Substitutions in a minibinder against a calponin-homology domain protein

The target is a calponin-homology (CH) domain-containing protein from Euteleostomi.

Target sequence: MLLDWCRAKTRGYEHVDIQNFSSSWSDGMAFCALVHHFFPEAFDYSQLSPQDRRRNFEVAFSAAETHAECPQLLDVEDMVRMKEPDWKCVYTYIQEFYRCLVQKGLVKTKKS

Starting binder sequence: DDEEEEAFWIFARRARLIMRILAHAAERGEASREIVEELLQQLRESLPEEGEISERMIRLYKAFADVFEEVLRELDAQ

The predicted pose of the binder on its target:
Amino acid sequence: MLLDWCRAKTRGYEHVDIQNFSSSWSDGMAFCALVHHFFPEAFDYSQLSPQDRRRNFEVAFSAAETHAECPQLLDVEDMVRMKEPDWKCVYTYIQEFYRCLVQKGLVKTKKS
Amino acid sequence: DDEEEEAFWIFARRARLIMRILAHAAERGEASREIVEELLQQLRESLPEEGEISERMIRLYKAFADVFEEVLRELDAQ
């Protein structure tokens, strides 16, 4: 299940407790933690703050594009403007991020 | 009015995301039939399952779905 995968990959990350595909992603820290798990040299997670939502979204989406070749599919302005993001938009983005990781060989699938 | 407008823009944002994925896959030569069909299914699932679907939401959906059908026709022609 994609939610369980997100939880597993962000275990131990400060400020992150993923429970859904909406409010848990509203401050951008969940995106940062997930990207950082796969690309720990892309940025310094310890320097991020939940209060700096715009920066968090920018860092996460830029790093995902640079290192996973996952395009910047979500608009930072839309994410910042909304109290919480639309769950289907988050889910769809994370599916695409996952697909990009599989294509780069960073995530293994059981489908042979 | 306000409720219909919000519903329309929720769908529009979902649809735009899906279209961006399709466009980027096509630009990279990675838009396989499987990926295109999955994205079209996601577009269909972005419509409300209950309640009234406005005429402009239906028109937007059809405009996007036509793009997917064109891509599928091009793939079939290869």
């Amino acid at each position: 299940m994609l939610l369980d995968w997100c939880r597993a990959k962000t275990r131990g990350y400060e400020h992150v407790d993923i429970q859904n595909f909406s409010s848990s992603w509203s401050d951008g820290m969940a995106f940062c933690a997930l990207v950082h798990h796969f690309f720990p040299e892309a940025f310094d997670y310890s320097q991020l703050s939940p209060q700096d939502r715009r920066r968090n979204f920018e860092v996460a989406f830029s790093a995902a594009e640079t290192h996973a070749e996952c395009p910047q599919l979500l608009d930072v302005e839309d994410m910042v403007r909304m109290k919480e993001p639309d769950w289907k938009c988050v889910y769809t983005y994370i599916q695409e991020f996952y697909r990009c990781l599989v294509q780069k060989g960073l995530v293994k699938t059981k489908k042979s | 009015d306000d409720e219909e407008e919000e519903a329309f823009w929720i769908f529009a944002r979902r649809a735009r995301l899906i279209m961006r994925i399709l466009a980027h896959a096509a630009e990279r030569g990675e838009a396989s039939r499987e990926i295109v069909e999955e994205l079209l299914q996601q577009l269909r699932e972005s419509l409300p399952e209950e309640g009234e679907i406005s005429e402009r939401m239906i028109r937007l959906y059809k405009a996007f779905a036509d793009v997917f059908e064109e891509v599928l026709r091009e793939l079939d022609a290869q």

All complexes here are computer models, and the binding outcomes drawn from them are predictions, not measurements.

1. Problem: In the binder, L17 on helix 1 rests against target L73, L74, C89 and T92, while E45 on helix 2 grazes target K88. Does L17→I/E45→F bind better than the starting design? Solution: No, it is predicted to bind more poorly, so the start remains the running best. Both new residues keep the old partners, and the contacts do not explain the loss.

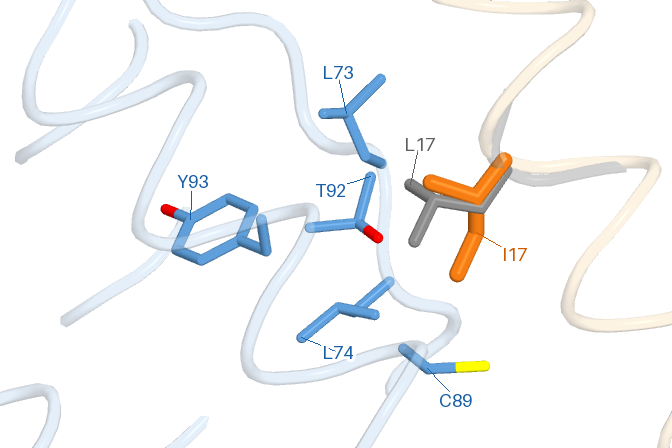
L17→I beside target L73, L74, C89 and T92, with the old side chain gray, the new one orange and target residues blue. Each close-up shows one of several predicted models, with close polar atoms joined by dashes; the description keeps to bonds found in a majority of the models.

2. Problem: Binder W9, on helix 1, has no lasting target contact. What does W9→H do to engagement? Solution: Weaker engagement is predicted. H9 also lacks a partner, but binder R16 and R20 lose their salt bridges to target D75, suggesting an indirect effect.

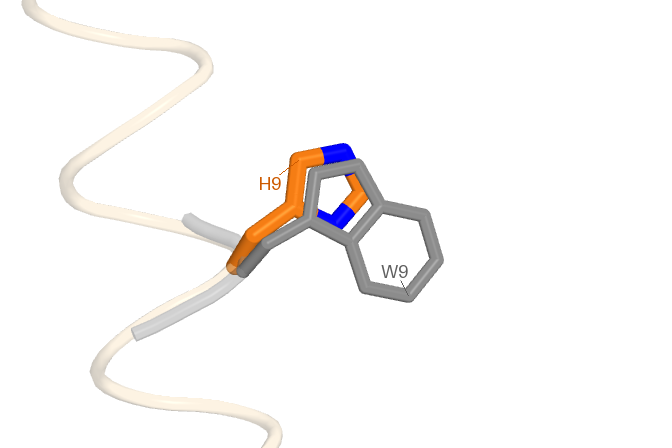
W9→H, with no target residue near enough to draw.

3. Problem: Binder I10, on helix 1, brushes target D86, as E45 does target K88. Is I10→V/E45→R deleterious to binding? Solution: Yes, according to the prediction. V10 still brushes D86, and R45 gains a backbone hydrogen bond with K88. Losses elsewhere may outweigh this: binder R13 leaves target M82, and binder Q42 loses its hydrogen bond to target Q95.

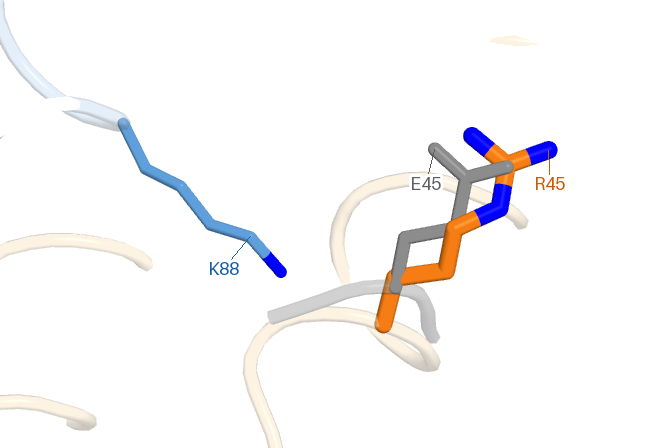
E45→R beside target K88.

4. Problem: On binder helix 1, I21 lies against target L73 and E96, and H24 against target P71. Would I regret ordering I21→K/H24→Y? Solution: Probably; predicted binding gets far worse. K21 adds target T92 to its contacts and Y24 adds L73, but the Q42 bond to target Q95 disappears. K21 also brings a positive charge near target R99, so repulsion may contribute.

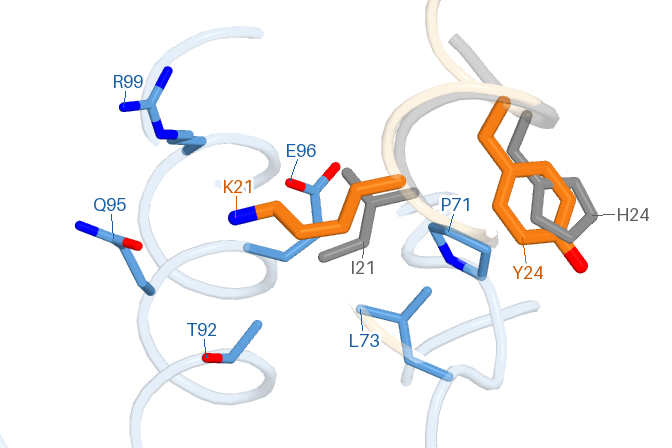
I21→K/H24→Y among target P71, L73, T92, E96 and R99.

5. Problem: Binder L17 sits on the largely nonpolar patch around target L73. Nearby, binder R20 leans on L73, hydrogen-bonds to its backbone and forms a salt bridge with target D75. Does L17→K/R20→S hold on more tightly? Solution: Seemingly not; its modelled grip loosens. The binder sits differently, with K17 making no stable contact and S20 hydrogen-bonding to target D78. Losing both sets of original contacts is the likely cost.

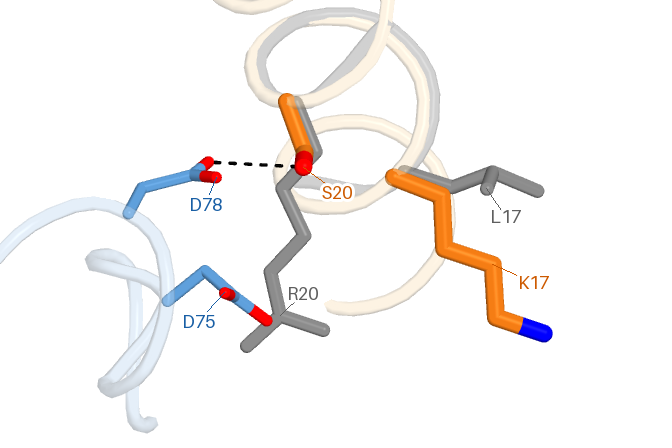
L17→K/R20→S near target D75 and D78, with the old binder overlaid on the new pose.

6. Problem: Binder R28, on helix 1, holds target E69 by a salt bridge and a backbone hydrogen bond; E45 skims target K88. What is the outcome of R28→S/E45→Q? Solution: A reduction in predicted binding. Q45 still skims K88, but S28 loses E69, presumably being too short and uncharged, and Q42 loses its bond to target Q95.

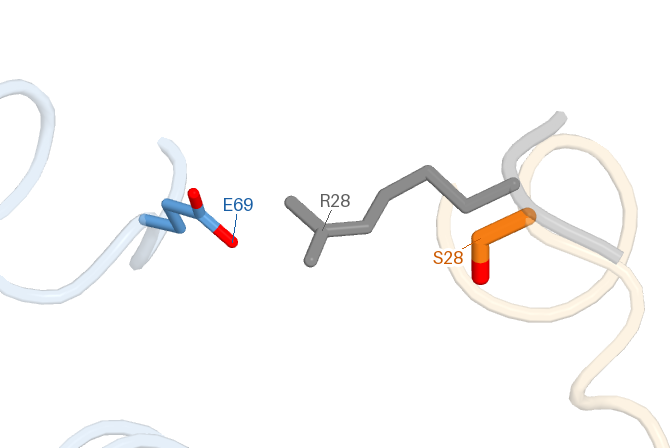
R28→S beside target E69.

7. Problem: Binder A25, on helix 1, has no consistent target partner. Is A25→R a better binder than the running best? Solution: Yes, it is predicted to be, and it becomes the running best. R25 lies against target E96, forms a salt bridge with it and hydrogen-bonds to target Q103, while binder I35 meets target R99. These gains apparently outweigh having R25 near the like-charged R99.

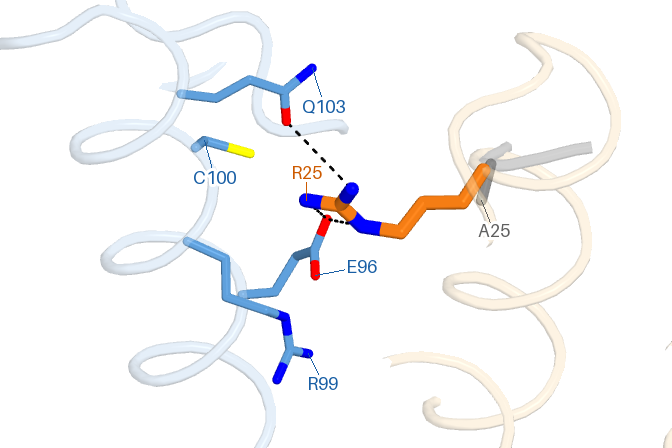
A25→R among target E96, R99, C100 and Q103.

8. Problem: Binder I10 grazes target D86, and R20 now rests on target L73 and hydrogen-bonds to the Q72 and L73 backbone. What does I10→Y/R20→H do to engagement? Solution: Much weaker engagement is predicted. The binder cannot be placed reliably, so its contacts are unknown. Histidine may lack the reach for arginine's hydrogen bonds, though Y10 could also matter.

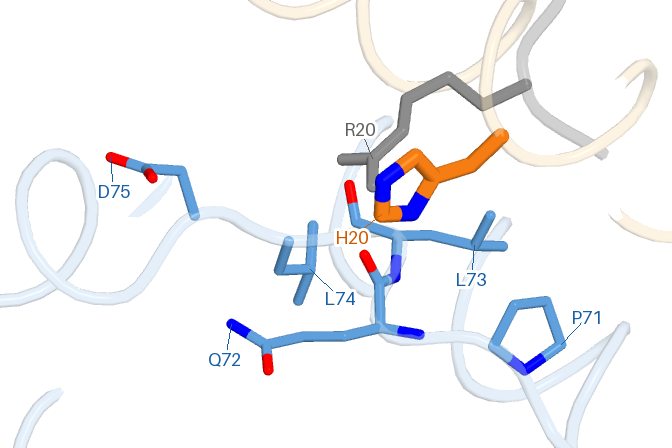
R20→H beside target P71 through D75.

9. Problem: Binder L17 touches target L73, L74, C89 and T92, while S46 on helix 2 just reaches target K88. Is L17→E/S46→D deleterious? Solution: Yes, severely so in the prediction. No dependable arrangement emerges. Burying a charge on a largely nonpolar patch is a plausible cause, but D46 is not tested separately.

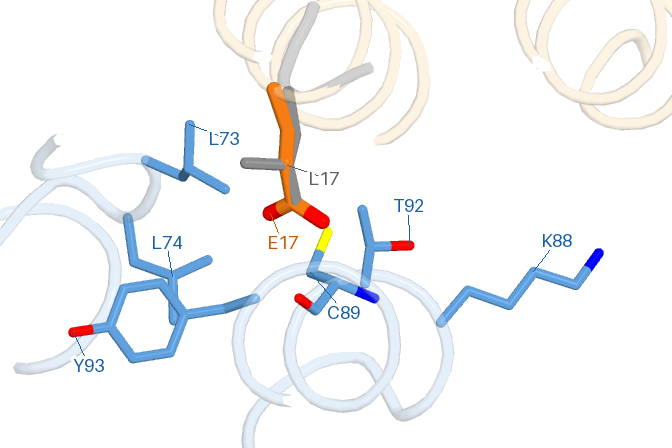
L17→E among target L73, L74, C89 and T92.

10. Problem: Binder R20 bonds to the target backbone at Q72 and L73, and R28 pairs with target E69. Would I regret ordering R20→F/R28→Q? Solution: Probably; computed binding falls sharply. F20 lies against target P71 and L73 without the hydrogen bonds, and Q28 loses E69. Nonpolar contact seems a poor replacement for the two arginines' polar interactions.

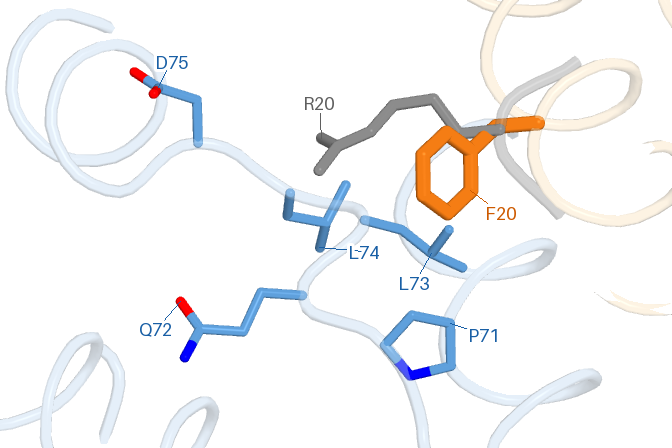
R20→F beside target P71 through D75.

11. Problem: Binder R20 and R28 start from those same contacts with target Q72, L73 and E69. Does R20→Q/R28→Y hold on more tightly? Solution: Seemingly not; its predicted grip loosens greatly. The binder's placement is too uncertain to read contacts from. As in step 10, removing two positive charges near acidic target residues may be costly.

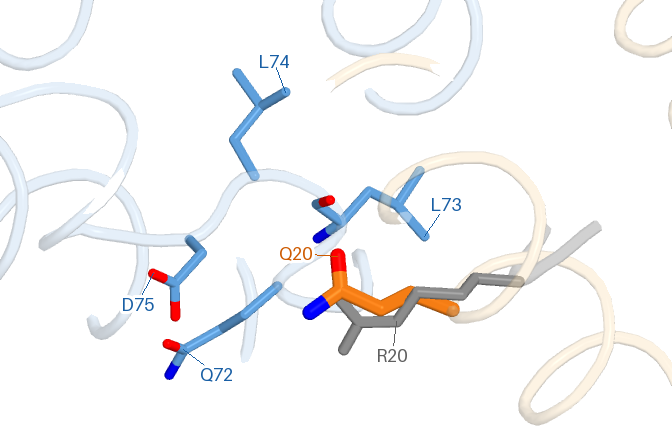
R20→Q beside target Q72 through D75.

12. Problem: Binder R16, on helix 1, currently has no stable partner, while E38 on helix 2 forms a salt bridge with target R99. What is the outcome of R16→Y/E38→D? Solution: A large predicted reduction. Y16 finds no partner, and D38 hydrogen-bonds to target Q95 instead of pairing with R99. Binder R14 trades its packing and salt bridge with target D86 for a hydrogen bond to target T92. The two lost salt bridges may explain the drop.

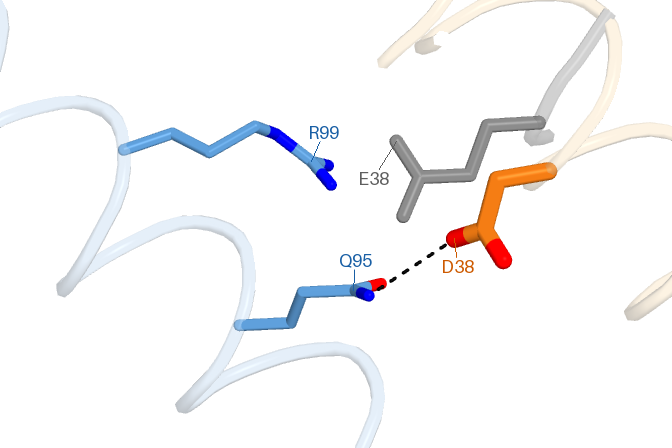
E38→D beside target Q95 and R99.

13. Problem: Binder R14, on helix 1, lies against target D86 and K88, forming a salt bridge with D86; binder S46 brushes K88. Does R14→S/S46→Q beat the running best? Solution: No, it is predicted to be a far poorer binder. The model gives no trustworthy placement. Serine probably cannot replace arginine's reach and packing, although Q46 may share the blame.

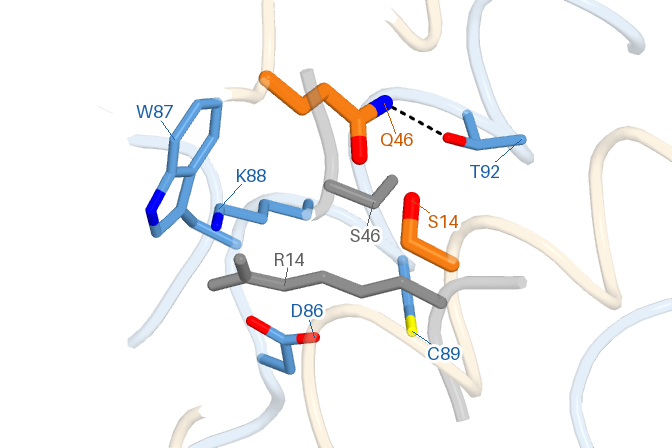
R14→S/S46→Q near target D86, K88, C89 and T92.

14. Problem: Binder E30, in a loop, hydrogen-bonds to target Q103, and E38 pairs with target R99. What does E30→T/E38→D do to engagement? Solution: Stronger engagement is predicted, and both substitutions join the running best. T30 only grazes Q103, D38 keeps the salt bridge, and binder R14 comes near the like-charged target K88. These contacts do not explain the gain. Since D38 is accommodated here, the loss in step 12 may stem from Y16 or that particular pairing.

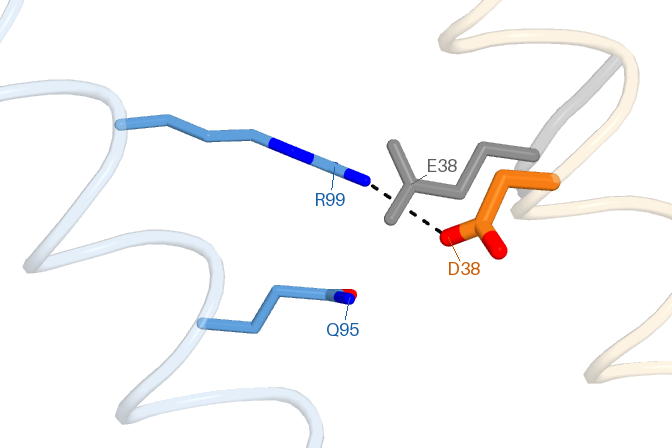
E38→D with target Q95 and R99.

15. Problem: Binder R16 now forms a salt bridge with target D78, and L17 touches target L73, L74, C89 and T92. Is R16→K/L17→V deleterious? Solution: No; it is predicted to be advantageous, and both substitutions are carried forward. K16 pairs with target D75 and D78, while V17 keeps only C89 and T92. Binder R20 regains D75, and D38 adds a hydrogen bond to target Q95. The added polar contacts may more than repay the reduced packing.

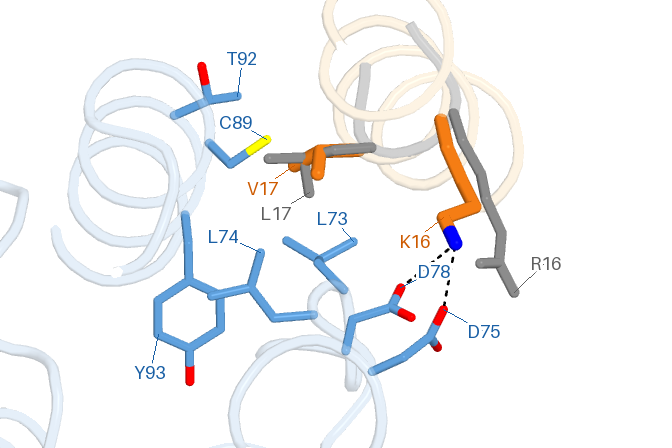
R16→K/L17→V among target L73, L74, D75, D78, C89 and T92.

16. Problem: Binder I10 skims target D86, and K16 pairs with target D75 and D78. Would I regret ordering I10→N/K16→R? Solution: Probably; modelled binding gets worse. N10 has no lasting contact, R16 keeps only D78, and D38 loses target Q95. This hints that lysine suits the acidic pair better, though N10 may contribute.

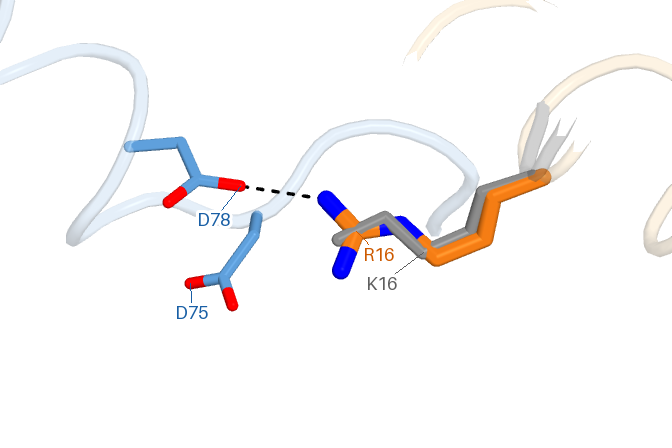
K16→R beside target D75 and D78.

17. Problem: Binder R14 touches target D86, K88 and C89, pairing with D86 but lying near K88's positive charge. Does R14→H hold on more tightly? Solution: Seemingly not; its predicted grip stays similar, and the running best keeps R14. H14 rests on K88 and C89 and hydrogen-bonds to the K88 backbone and target T92. Binder R13 takes over the D86 salt bridge, which may help compensate.

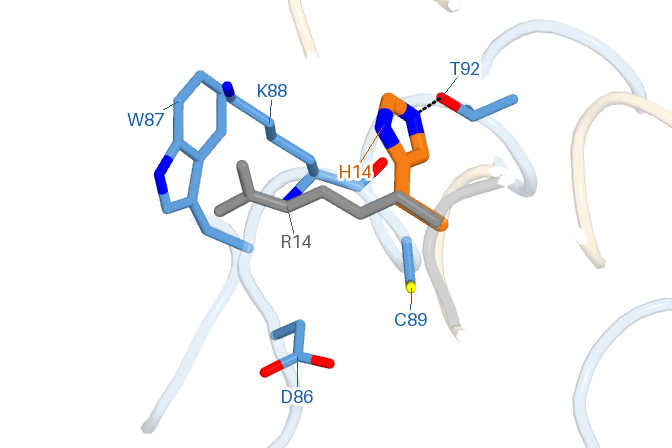
R14→H among target D86, K88, C89 and T92.

The overall best design comes from step 15 and carries R16→K/L17→V/A25→R/E30→T/E38→D. It is predicted to bind far better than the start, with a confidently modelled interface.

Final binder sequence: DDEEEEAFWIFARRAKVIMRILAHRAERGTASREIVEDLLQQLRESLPEEGEISERMIRLYKAFADVFEEVLRELDAQ

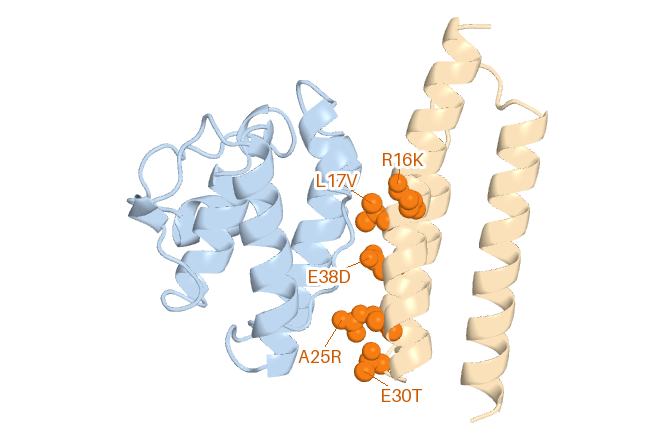
The final complex, with the target pale blue, the binder pale orange and the substituted side chains as orange spheres.

The predictions favor a binder whose helix 1 has a nonpolar center flanked by positive charges. V17 and I21 cover target C89, T92 and L73, while R13 and H24 rest on target M82 and P71. Around them, binder R14, K16, R20, R25 and R28 pair with target D86, D75/D78, D75, E96 and E69, respectively. Only R25 shows a predicted gain in isolation, and position 14 also accepts histidine. On helix 2, the models favor an acidic residue at 38 facing target R99, supported by I35 packing against R99 and Q42 hydrogen-bonding to target T92 and Q95.

The predictions disfavor charges at binder positions 17 and 21, serine at 14, tyrosine at 16, and replacing I10, R20, R28 or E45, although all these warnings come from paired substitutions. They also favor tryptophan over histidine at position 9, even though neither keeps a contact with the target.